User: How can a nanobody grip a mostly helical surface where greasy isoleucine, proline and tryptophan side chains lie among charged and polar groups? The target is chorismate mutase from Rhodomicrobium.

Target sequence: MTTPRKAADCENMDQVRVEIDRVDDAILDLVAERFSYVDRAWQLKKNTHEATVPWRIRQVIDRVEARAKERDLPPELAVALWRQMIGWFIQYEEEKLAKRGEPKD

Starting nanobody: QVQLQESGGGLVQAGGSLRLSCAASGSGYRLNYMGWYRQAPGKEREFVATITRRRIAYYADSVKGRFTISRDNAKNTVYLQMNSLKPEDTAVYYCAVIALDKERGFALDFYWGQGTQVTVSS

In silico complex, binder last:
Amino acid sequence: MTTPRKAADCENMDQVRVEIDRVDDAILDLVAERFSYVDRAWQLKKNTHEATVPWRIRQVIDRVEARAKERDLPPELAVALWRQMIGWFIQYEEEKLAKRGEPKD
Amino acid sequence: QVQLQESGGGLVQAGGSLRLSCAASGSGYRLNYMGWYRQAPGKEREFVATITRRRIAYYADSVKGRFTISRDNAKNTVYLQMNSLKPEDTAVYYCAVIALDKERGFALDFYWGQGTQVTVSS
Repeated sequence: MTTPRKAADCENMDQVRVEIDRVDDAILDLVAERFSYVDRAWQLKKNTHEATVPWRIRQVIDRVEARAKERDLPPELAVALWRQMIGWFIQYEEEKLAKRGEPKD
Repeated sequence: QVQLQESGGGLVQAGGSLRLSCAASGSGYRLNYMGWYRQAPGKEREFVATITRRRIAYYADSVKGRFTISRDNAKNTVYLQMNSLKPEDTAVYYCAVIALDKERGFALDFYWGQGTQVTVSS
């Protein structure tokens, strides 16, 4: 196991590709973890009457925009990624519910 | 794009009722949440009510029991029945929609109406 090479220290494309691949795997791990919490939240909503909803989605997007700025990541990229991910998970959860019948409460 | 057309605002005496409507138009979208926010003069916009595609409704504490949200999915229209109105309900009411863009892999978008004035006199 080798220490990751900093971007500024990469001397050729093979070295860049190795590090991008490592980072892509880490991103996938974190997205999968995020999905597990989203799926758990969906289960919990089925068992409560608490409001969930458009203002929380707005809060998440606003937070991501601000946190991207702190990291010198273009905020419009971060927002586009989170809008895609959040929308896809909503679609996924609703289709899963439709296939198995809607919970009563 | 989703376009929103609000109606039903106006002037009413305290204790009275109004029914707001918001019709959404546009193709290629799934309208997952439709709802209402309001903004009184000098205050921040606040949540009023929202309803899911499966007609599960959520309300702010200040309007529970007095307001009823509903939607007609065939018409892509959301309604807010406002009963027992109070002067503190005076505000501009905004239709709000969260939609998923089916042509862009269900990317999430937010849409706002232009607002309709509700004024409740003493």

Reply: It has to cover nonpolar surface while giving partners to the polar groups it takes out of water. Every binding outcome here is inferred from computed structures, with nothing measured. Numbering is sequential along each chain, not by an antibody scheme. Each mutant is built on and compared with the parent sequence, meaning the best design so far.

User: What does N32Y do in CDR1?

Reply: Binder Asn32 hydrogen-bonds to target Glu94. With tyrosine, predicted binding is essentially unchanged, so the parent sequence stays. The ring lies against target Ile90 and Glu94, and binder Asn73 gains a hydrogen bond to target Asp105. These gains may simply offset the lost bond.

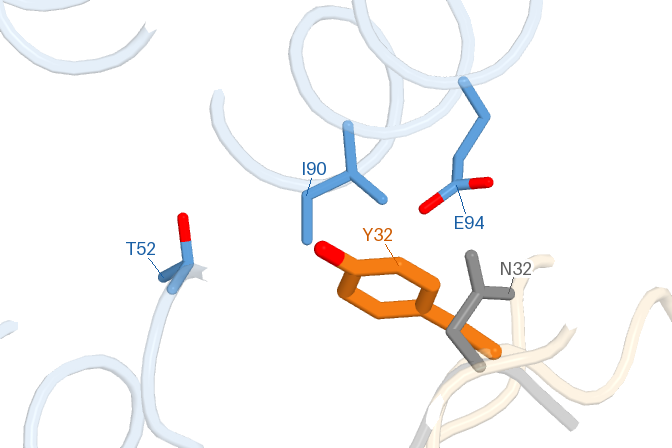
N32Y near target Thr52, Ile90 and Glu94, with the old side chain gray, the new one orange and target residues blue. In every panel, a dashed line is a polar contact in that particular model; some don't hold up in repeat predictions, and the text doesn't count them.

User: And A107S in CDR3?

Reply: Binder Ala107 rests on target Gln84. The modelled interface neither improves nor deteriorates appreciably, and alanine stays. Serine makes the same contact, apparently finding no use for its hydroxyl.

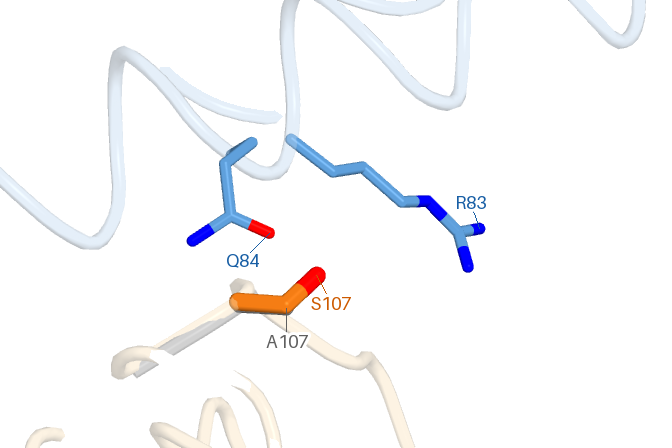
A107S beside target Arg83 and Gln84.

User: What about F106Y next door?

Reply: Binder Phe106 lies against target Gln91. This mutant is predicted to bind about as well, and is not carried forward. Tyrosine also meets Gln91, suggesting that the shared ring supplies the contact.

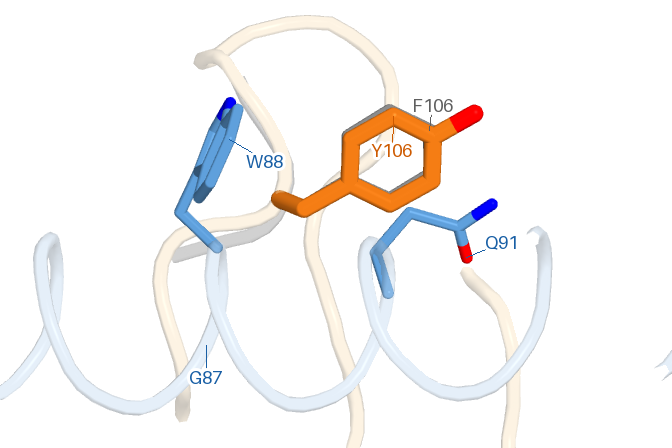
F106Y with target Gly87, Trp88 and Gln91.

User: How does N32Y/Y33W/R53S fare?

Reply: In CDR1, Asn32 bonds to target Glu94 and Tyr33 covers target Pro54 and Ile57. In CDR2, Arg53 forms a salt bridge with that same glutamate. The modelled interface improves, and this mutant becomes the parent sequence.

Binder Trp33 spreads along the target from Ala51 to Pro54 and hydrogen-bonds to the backbone of target Thr52. Binder Tyr32 meets target Ile90 and Glu94. Binder Ser53 has no stable partner, but its neighbour Arg54 takes over the salt bridge. An indole, with its broad face and NH donor, plausibly suits this stretch, though this mutant alone cannot assign credit.

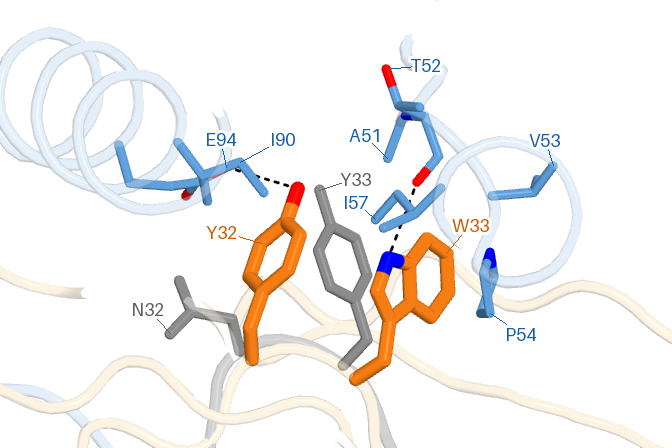
Y33W and N32Y against target Ala51 to Pro54, Ile57, Ile90 and Glu94.

User: What happens with Y32H?

Reply: Binder Tyr32 sits against target Ile90 and Glu94. Histidine is expected to reduce affinity, so tyrosine stays. The smaller ring touches both residues too, while binder Trp33 trades target Ala51 for Ile57 and Ile90, and binder Tyr58 leaves target Val53. The contacts at position 32 do not explain the loss, but the rearrangement nearby might.

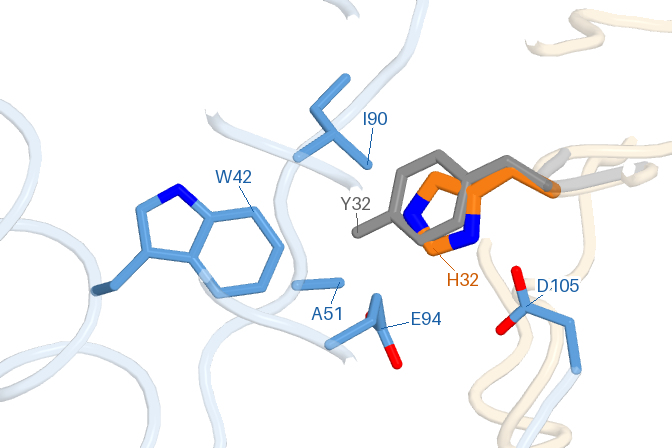
Y32H among target Trp42, Ala51, Ile90, Glu94 and Asp105.

User: And W33R/R54N/F110Y?

Reply: Binder Trp33 covers target Ala51 to Pro54, binder Arg54 contacts target Glu94 and Leu97, and Phe110 in CDR3 lies on target Ile57, Arg58 and Ile61. Predicted binding is sharply reduced, and the mutant is dropped. The nanobody cannot be placed reliably, so its new contacts are unknown. Losing both indole packing and a salt bridge could contribute, as could the change in CDR3.

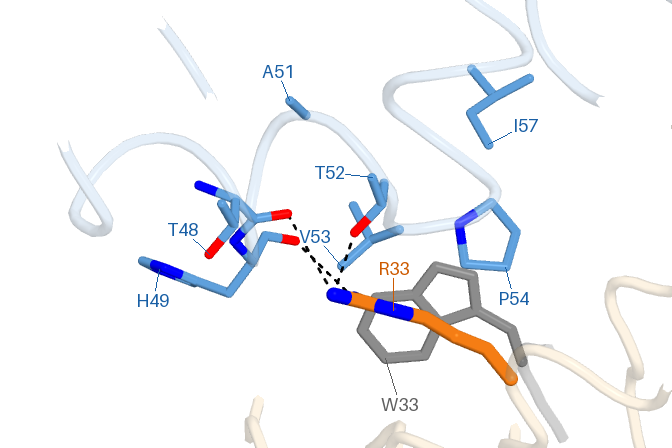
W33R near target His49, Ala51, Thr52, Val53 and Pro54.

User: What comes of R30N/G105F/F106T?

Reply: Arg30 in CDR1 hydrogen-bonds to target Gln91 and touches Glu94, though it lies near the like charge of target Lys104. Binder Gly105 bonds through its backbone to target Gln84, and binder Phe106 rests on Gln91. The mutant is predicted to bind far worse and is set aside. No dependable bound arrangement emerges. Replacing a flexible glycine while removing the adjacent ring may distort CDR3, but the effects cannot be separated.

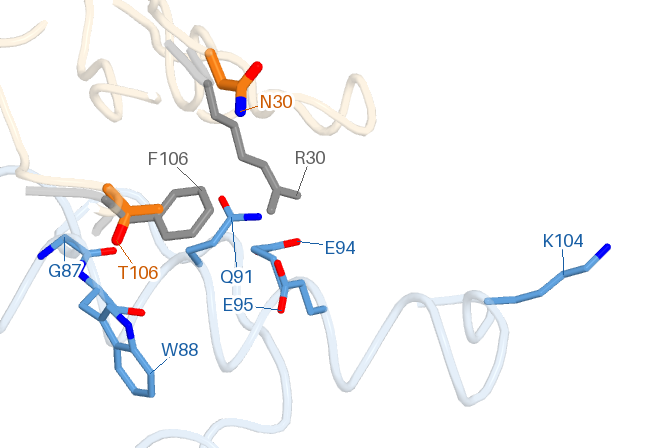
F106T and R30N with target Trp88, Gln91, Glu94 and Lys104.

User: How about T52L/K102W/F106T?

Reply: The binder's Thr52, in CDR2, only grazes target Ala51. Its Lys102, in CDR3, has no lasting contact, and its Phe106 meets target Gln91. The modelled interface deteriorates greatly, so the parent sequence stands. The complex is too uncertain to read. F106T is a suspect because it also occurs in the previous mutant, but neither isolates it.

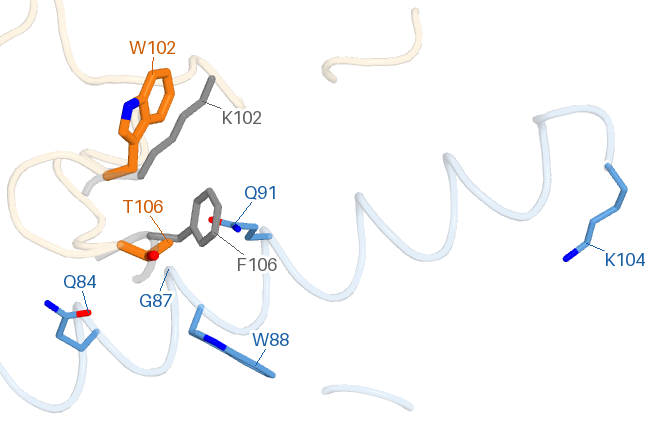
F106T and K102W near target Gln84, Gly87, Trp88, Gln91 and Lys104.

User: What does F110V do alone?

Reply: Binder Phe110 spans target Ile57, Arg58 and Ile61. Valine is expected to reduce affinity severely and is not kept. It only brushes target Ile57 and Arg83, and the nanobody shifts. Binder framework residues Tyr37 and Phe47 gain contacts, but Trp33 loses its hold on target Thr52. Valine is probably too short to cover this largely nonpolar patch and steady the orientation.

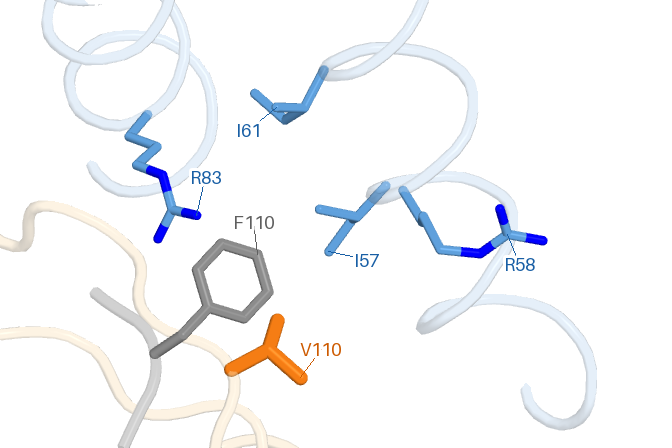
F110V facing target Ile57, Arg58, Ile61 and Arg83.

User: And T52K?

Reply: Binder Thr52 makes just that glancing contact with target Ala51. Lysine is expected to enhance affinity, and it joins the parent sequence.

Binder Lys52 hydrogen-bonds to target His49, forms a salt bridge with Glu94 and touches Asp105. Binder Ser53 also reaches Asp105, and binder Leu108 gains a backbone hydrogen bond to target Arg83, while binder Arg54 releases target Glu94 and Leu97. A long, positive side chain likely suits this acidic neighbourhood, reaching partners that threonine cannot.

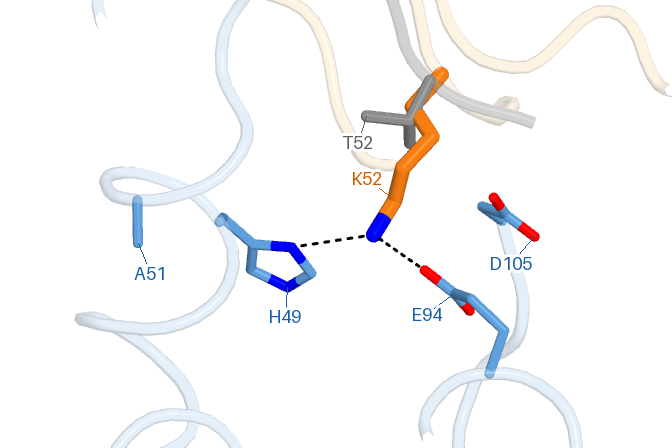
T52K among target His49, Ala51, Glu94 and Asp105.

User: What is the effect of L108N in CDR3?

Reply: Binder Leu108 nestles against target Ile57 and Arg83, and its backbone pairs with that of Arg83. Predicted binding is greatly reduced, so leucine stays. There is no trustworthy placement for the mutant. Asparagine is similar in size but polar, which suggests that nonpolar packing holds the backbone in position to bond.

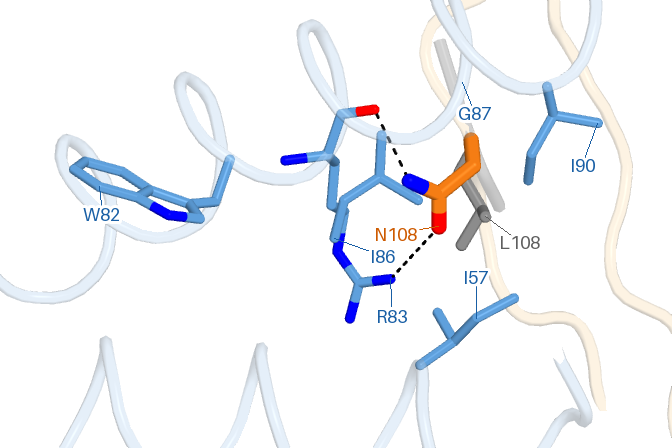
L108N surrounded by target Ile57, Trp82, Arg83, Ile86 and Ile90.

User: And W33D?

Reply: Binder Trp33 covers target Thr52, Val53 and Pro54 and bonds to the Thr52 backbone. With aspartate the modelled interface deteriorates badly, and the replacement is discarded. Asp33 scarcely reaches Pro54. Binder Tyr32 and Lys52 also lose their polar bonds to target Glu94, despite some added packing by CDR3. A short carboxylate probably fails because it offers neither a broad surface nor a hydrogen-bond donor.

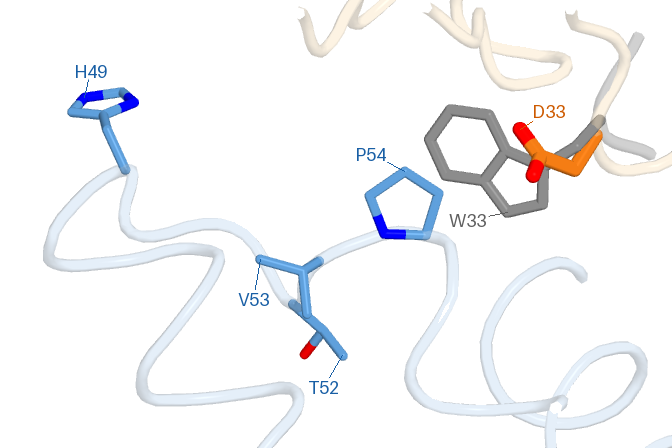
W33D beside target His49, Thr52, Val53 and Pro54.

User: What about R30Y/W33I/R55I?

Reply: Binder Arg30 now bonds to target Gln91, touches Glu94 and forms a salt bridge with Asp105. Binder Trp33 holds target Thr52 to Pro54, and Arg55 in CDR2 skims target Pro103. This combination is predicted to bind much worse and is dropped.

On the binder, Tyr30 hydrogen-bonds to Glu94 while Tyr32 stops doing so, Ile33 touches only target Thr52, and Ile55 has no steady partner. The lost indole and salt bridge are both plausible causes.

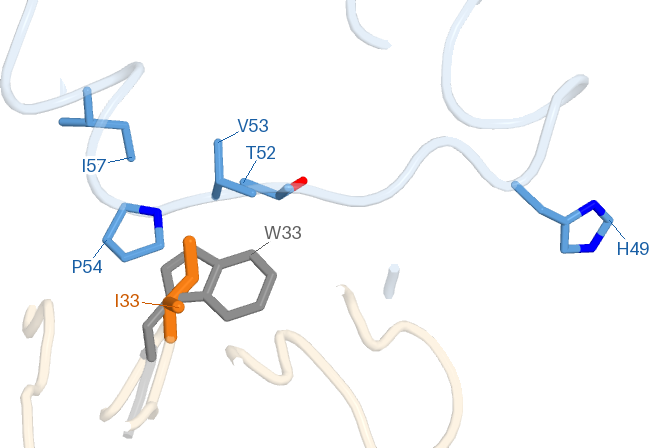
W33I with target His49, Thr52, Val53, Pro54 and Ile57.

User: How does Y32F/I56Y/Y58D compare?

Reply: Binder Tyr32 touches target Thr52 and Ile90 and bonds to Glu94. In CDR2, Ile56 meets target His49, and Tyr58 lies on target Val53 and Trp55. Predicted binding is reduced, leaving the parent sequence in place.

Binder Phe32 contacts target Val53, Ile90 and Glu94 but lacks the bonding hydroxyl, and binder Tyr56 finds no stable contact. Binder Asp58 bonds to the backbone of target Glu50 and Ala51, while binder Phe47 loses target Trp55. The new bonds may not repay the lost packing, though no replacement can be singled out.

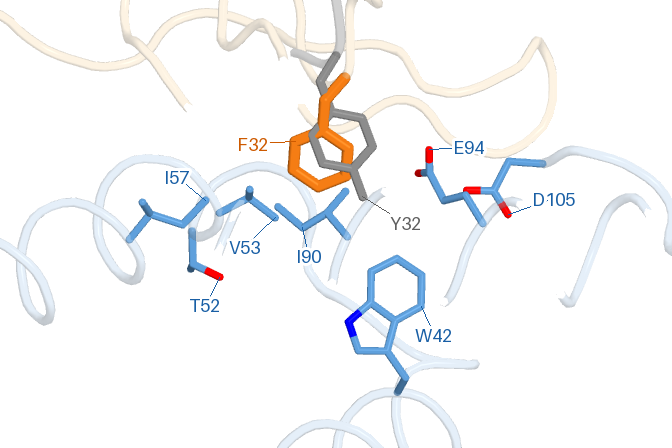
Y32F near target Trp42, Thr52, Val53, Ile90 and Glu94.

User: What does F110Y do by itself?

Reply: Binder Phe110 rests on target Ile57 and Arg58. The mutant is predicted to bind worse, so phenylalanine remains. Tyrosine contacts target Arg83 instead, and binder Leu108 loses a backbone bond to that residue. The hydroxyl may be unwelcome beside Ile57, turning the ring away.

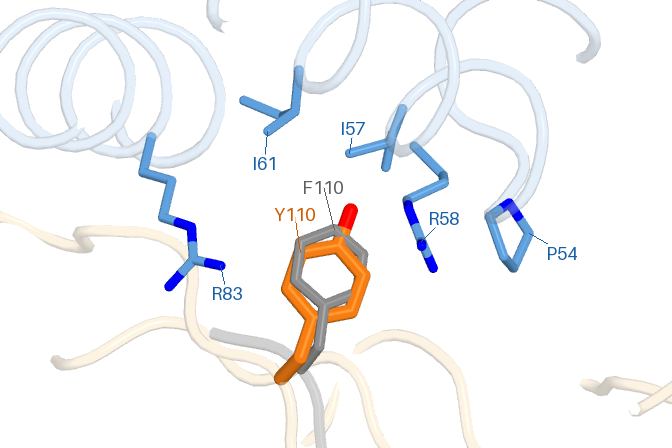
F110Y among target Pro54, Ile57, Arg58, Ile61 and Arg83.

User: And Y58D/G105Q/F106D?

Reply: Binder Tyr58 covers target Val53 and Trp55, while binder Gly105 and Phe106 engage target Gln84 and Gln91, respectively. These replacements are expected to reduce affinity greatly, and none is kept. The prediction settles on no credible complex. Exchanging aromatic rings for carboxylates could sacrifice packing, and losing glycine could strain the loop.

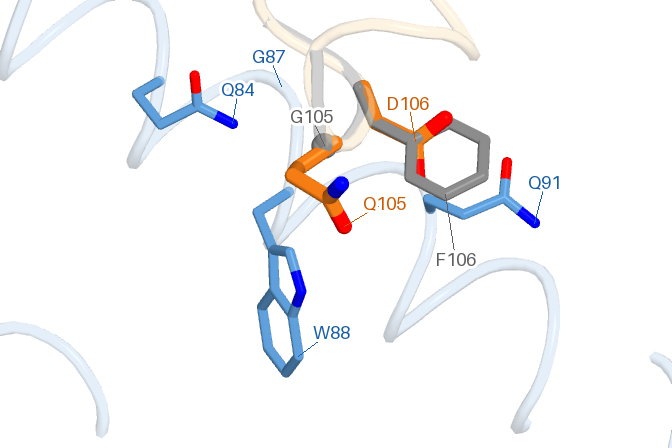
F106D and G105Q beside target Gln84, Gly87, Trp88 and Gln91.

User: What if W33Y restores the starting residue?

Reply: Binder Trp33 lies across target Thr52, Val53 and Pro54, bonding to the Thr52 backbone. The modelled interface deteriorates, and tryptophan stays. Tyrosine preserves that bond and the Thr52 and Pro54 contacts but misses Val53, and binder Leu108 loses a backbone bond to target Arg83. Since the penalty is milder than with aspartate, an aromatic donor seems to suit this position, with the larger indole fitting better.

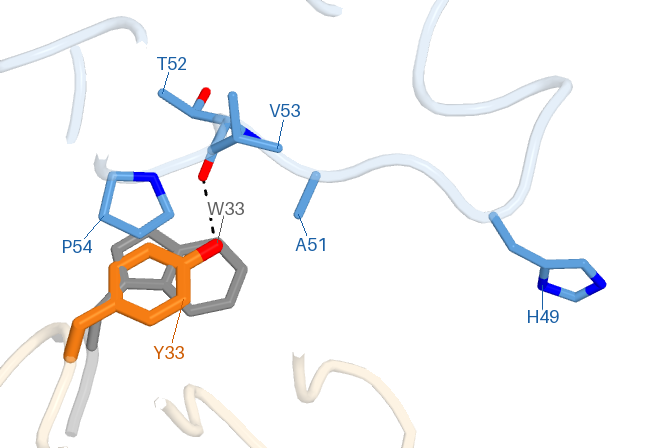
W33Y against target His49 and Ala51 to Pro54.

User: What happens with T50M/Y58D/I98V?

Reply: Thr50 in CDR2 and Ile98 in CDR3 both touch target Pro54, and binder Tyr58 covers target Val53 and Trp55. Predicted binding is strongly reduced, and the parent sequence is retained.

Binder Met50 and Val98 still reach Pro54, but Asp58 keeps only Val53. Binder Leu100 leaves target Gln91, and binder Leu108 loses a backbone bond to target Arg83. A charge beside nonpolar surface may be costly, although these modest contact changes do not fully explain so large a drop.

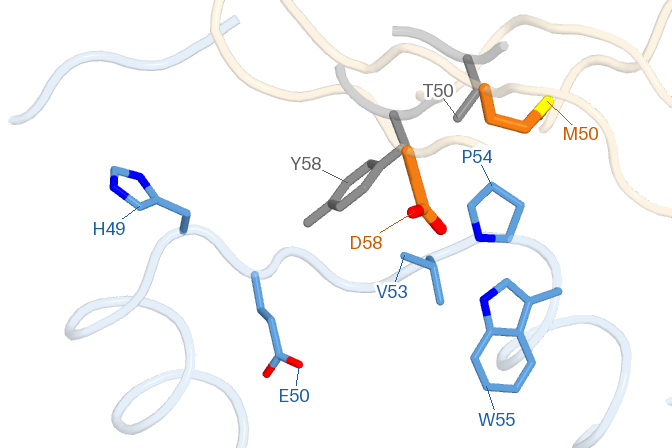
Y58D and T50M near target His49, Glu50, Val53, Pro54 and Trp55.

User: Which design is best overall?

Reply: The one carrying N32Y/Y33W/T52K/R53S. It is predicted to bind far better than the starting nanobody, with moderate confidence in its modelled interface.

Final sequence: QVQLQESGGGLVQAGGSLRLSCAASGSGYRLYWMGWYRQAPGKEREFVATIKSRRIAYYADSVKGRFTISRDNAKNTVYLQMNSLKPEDTAVYYCAVIALDKERGFALDFYWGQGTQVTVSS

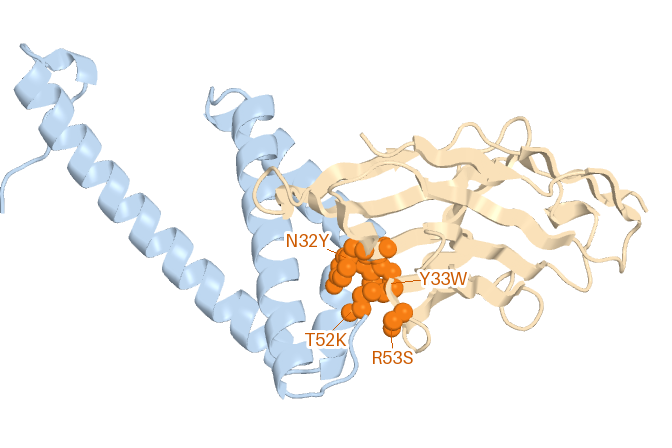
The whole final complex, with the target pale blue, the binder pale orange and side chains that differ from the start as orange spheres.

User: So what does this target want from a binder?

Reply: The predictions favor nonpolar cover from target Val53 to Ile57, bordered by well-placed polar partners. At binder position 33 they prefer tryptophan, which combines broad packing with a bond to the target backbone. In CDR3 they favor Leu108 and Phe110 against target Ile57, with the loop's backbone bonding to target Arg83 and Gln84.

On the polar side, they favor lysine at binder position 52, reaching target His49, Glu94 and Asp105. Binder Tyr32 also engages Glu94 and fares better than histidine, though it brings no gain alone. Binder position 106 accepts phenylalanine or tyrosine, and 107 alanine or serine, at least in the starting design.

The predictions argue against a smaller or acidic residue at binder position 33, a polar one at 108, and shrinking Phe110 or adding a hydroxyl to it. They also lean toward keeping binder Tyr58, Gly105 and a ring at 106, but that evidence comes only from combined replacements.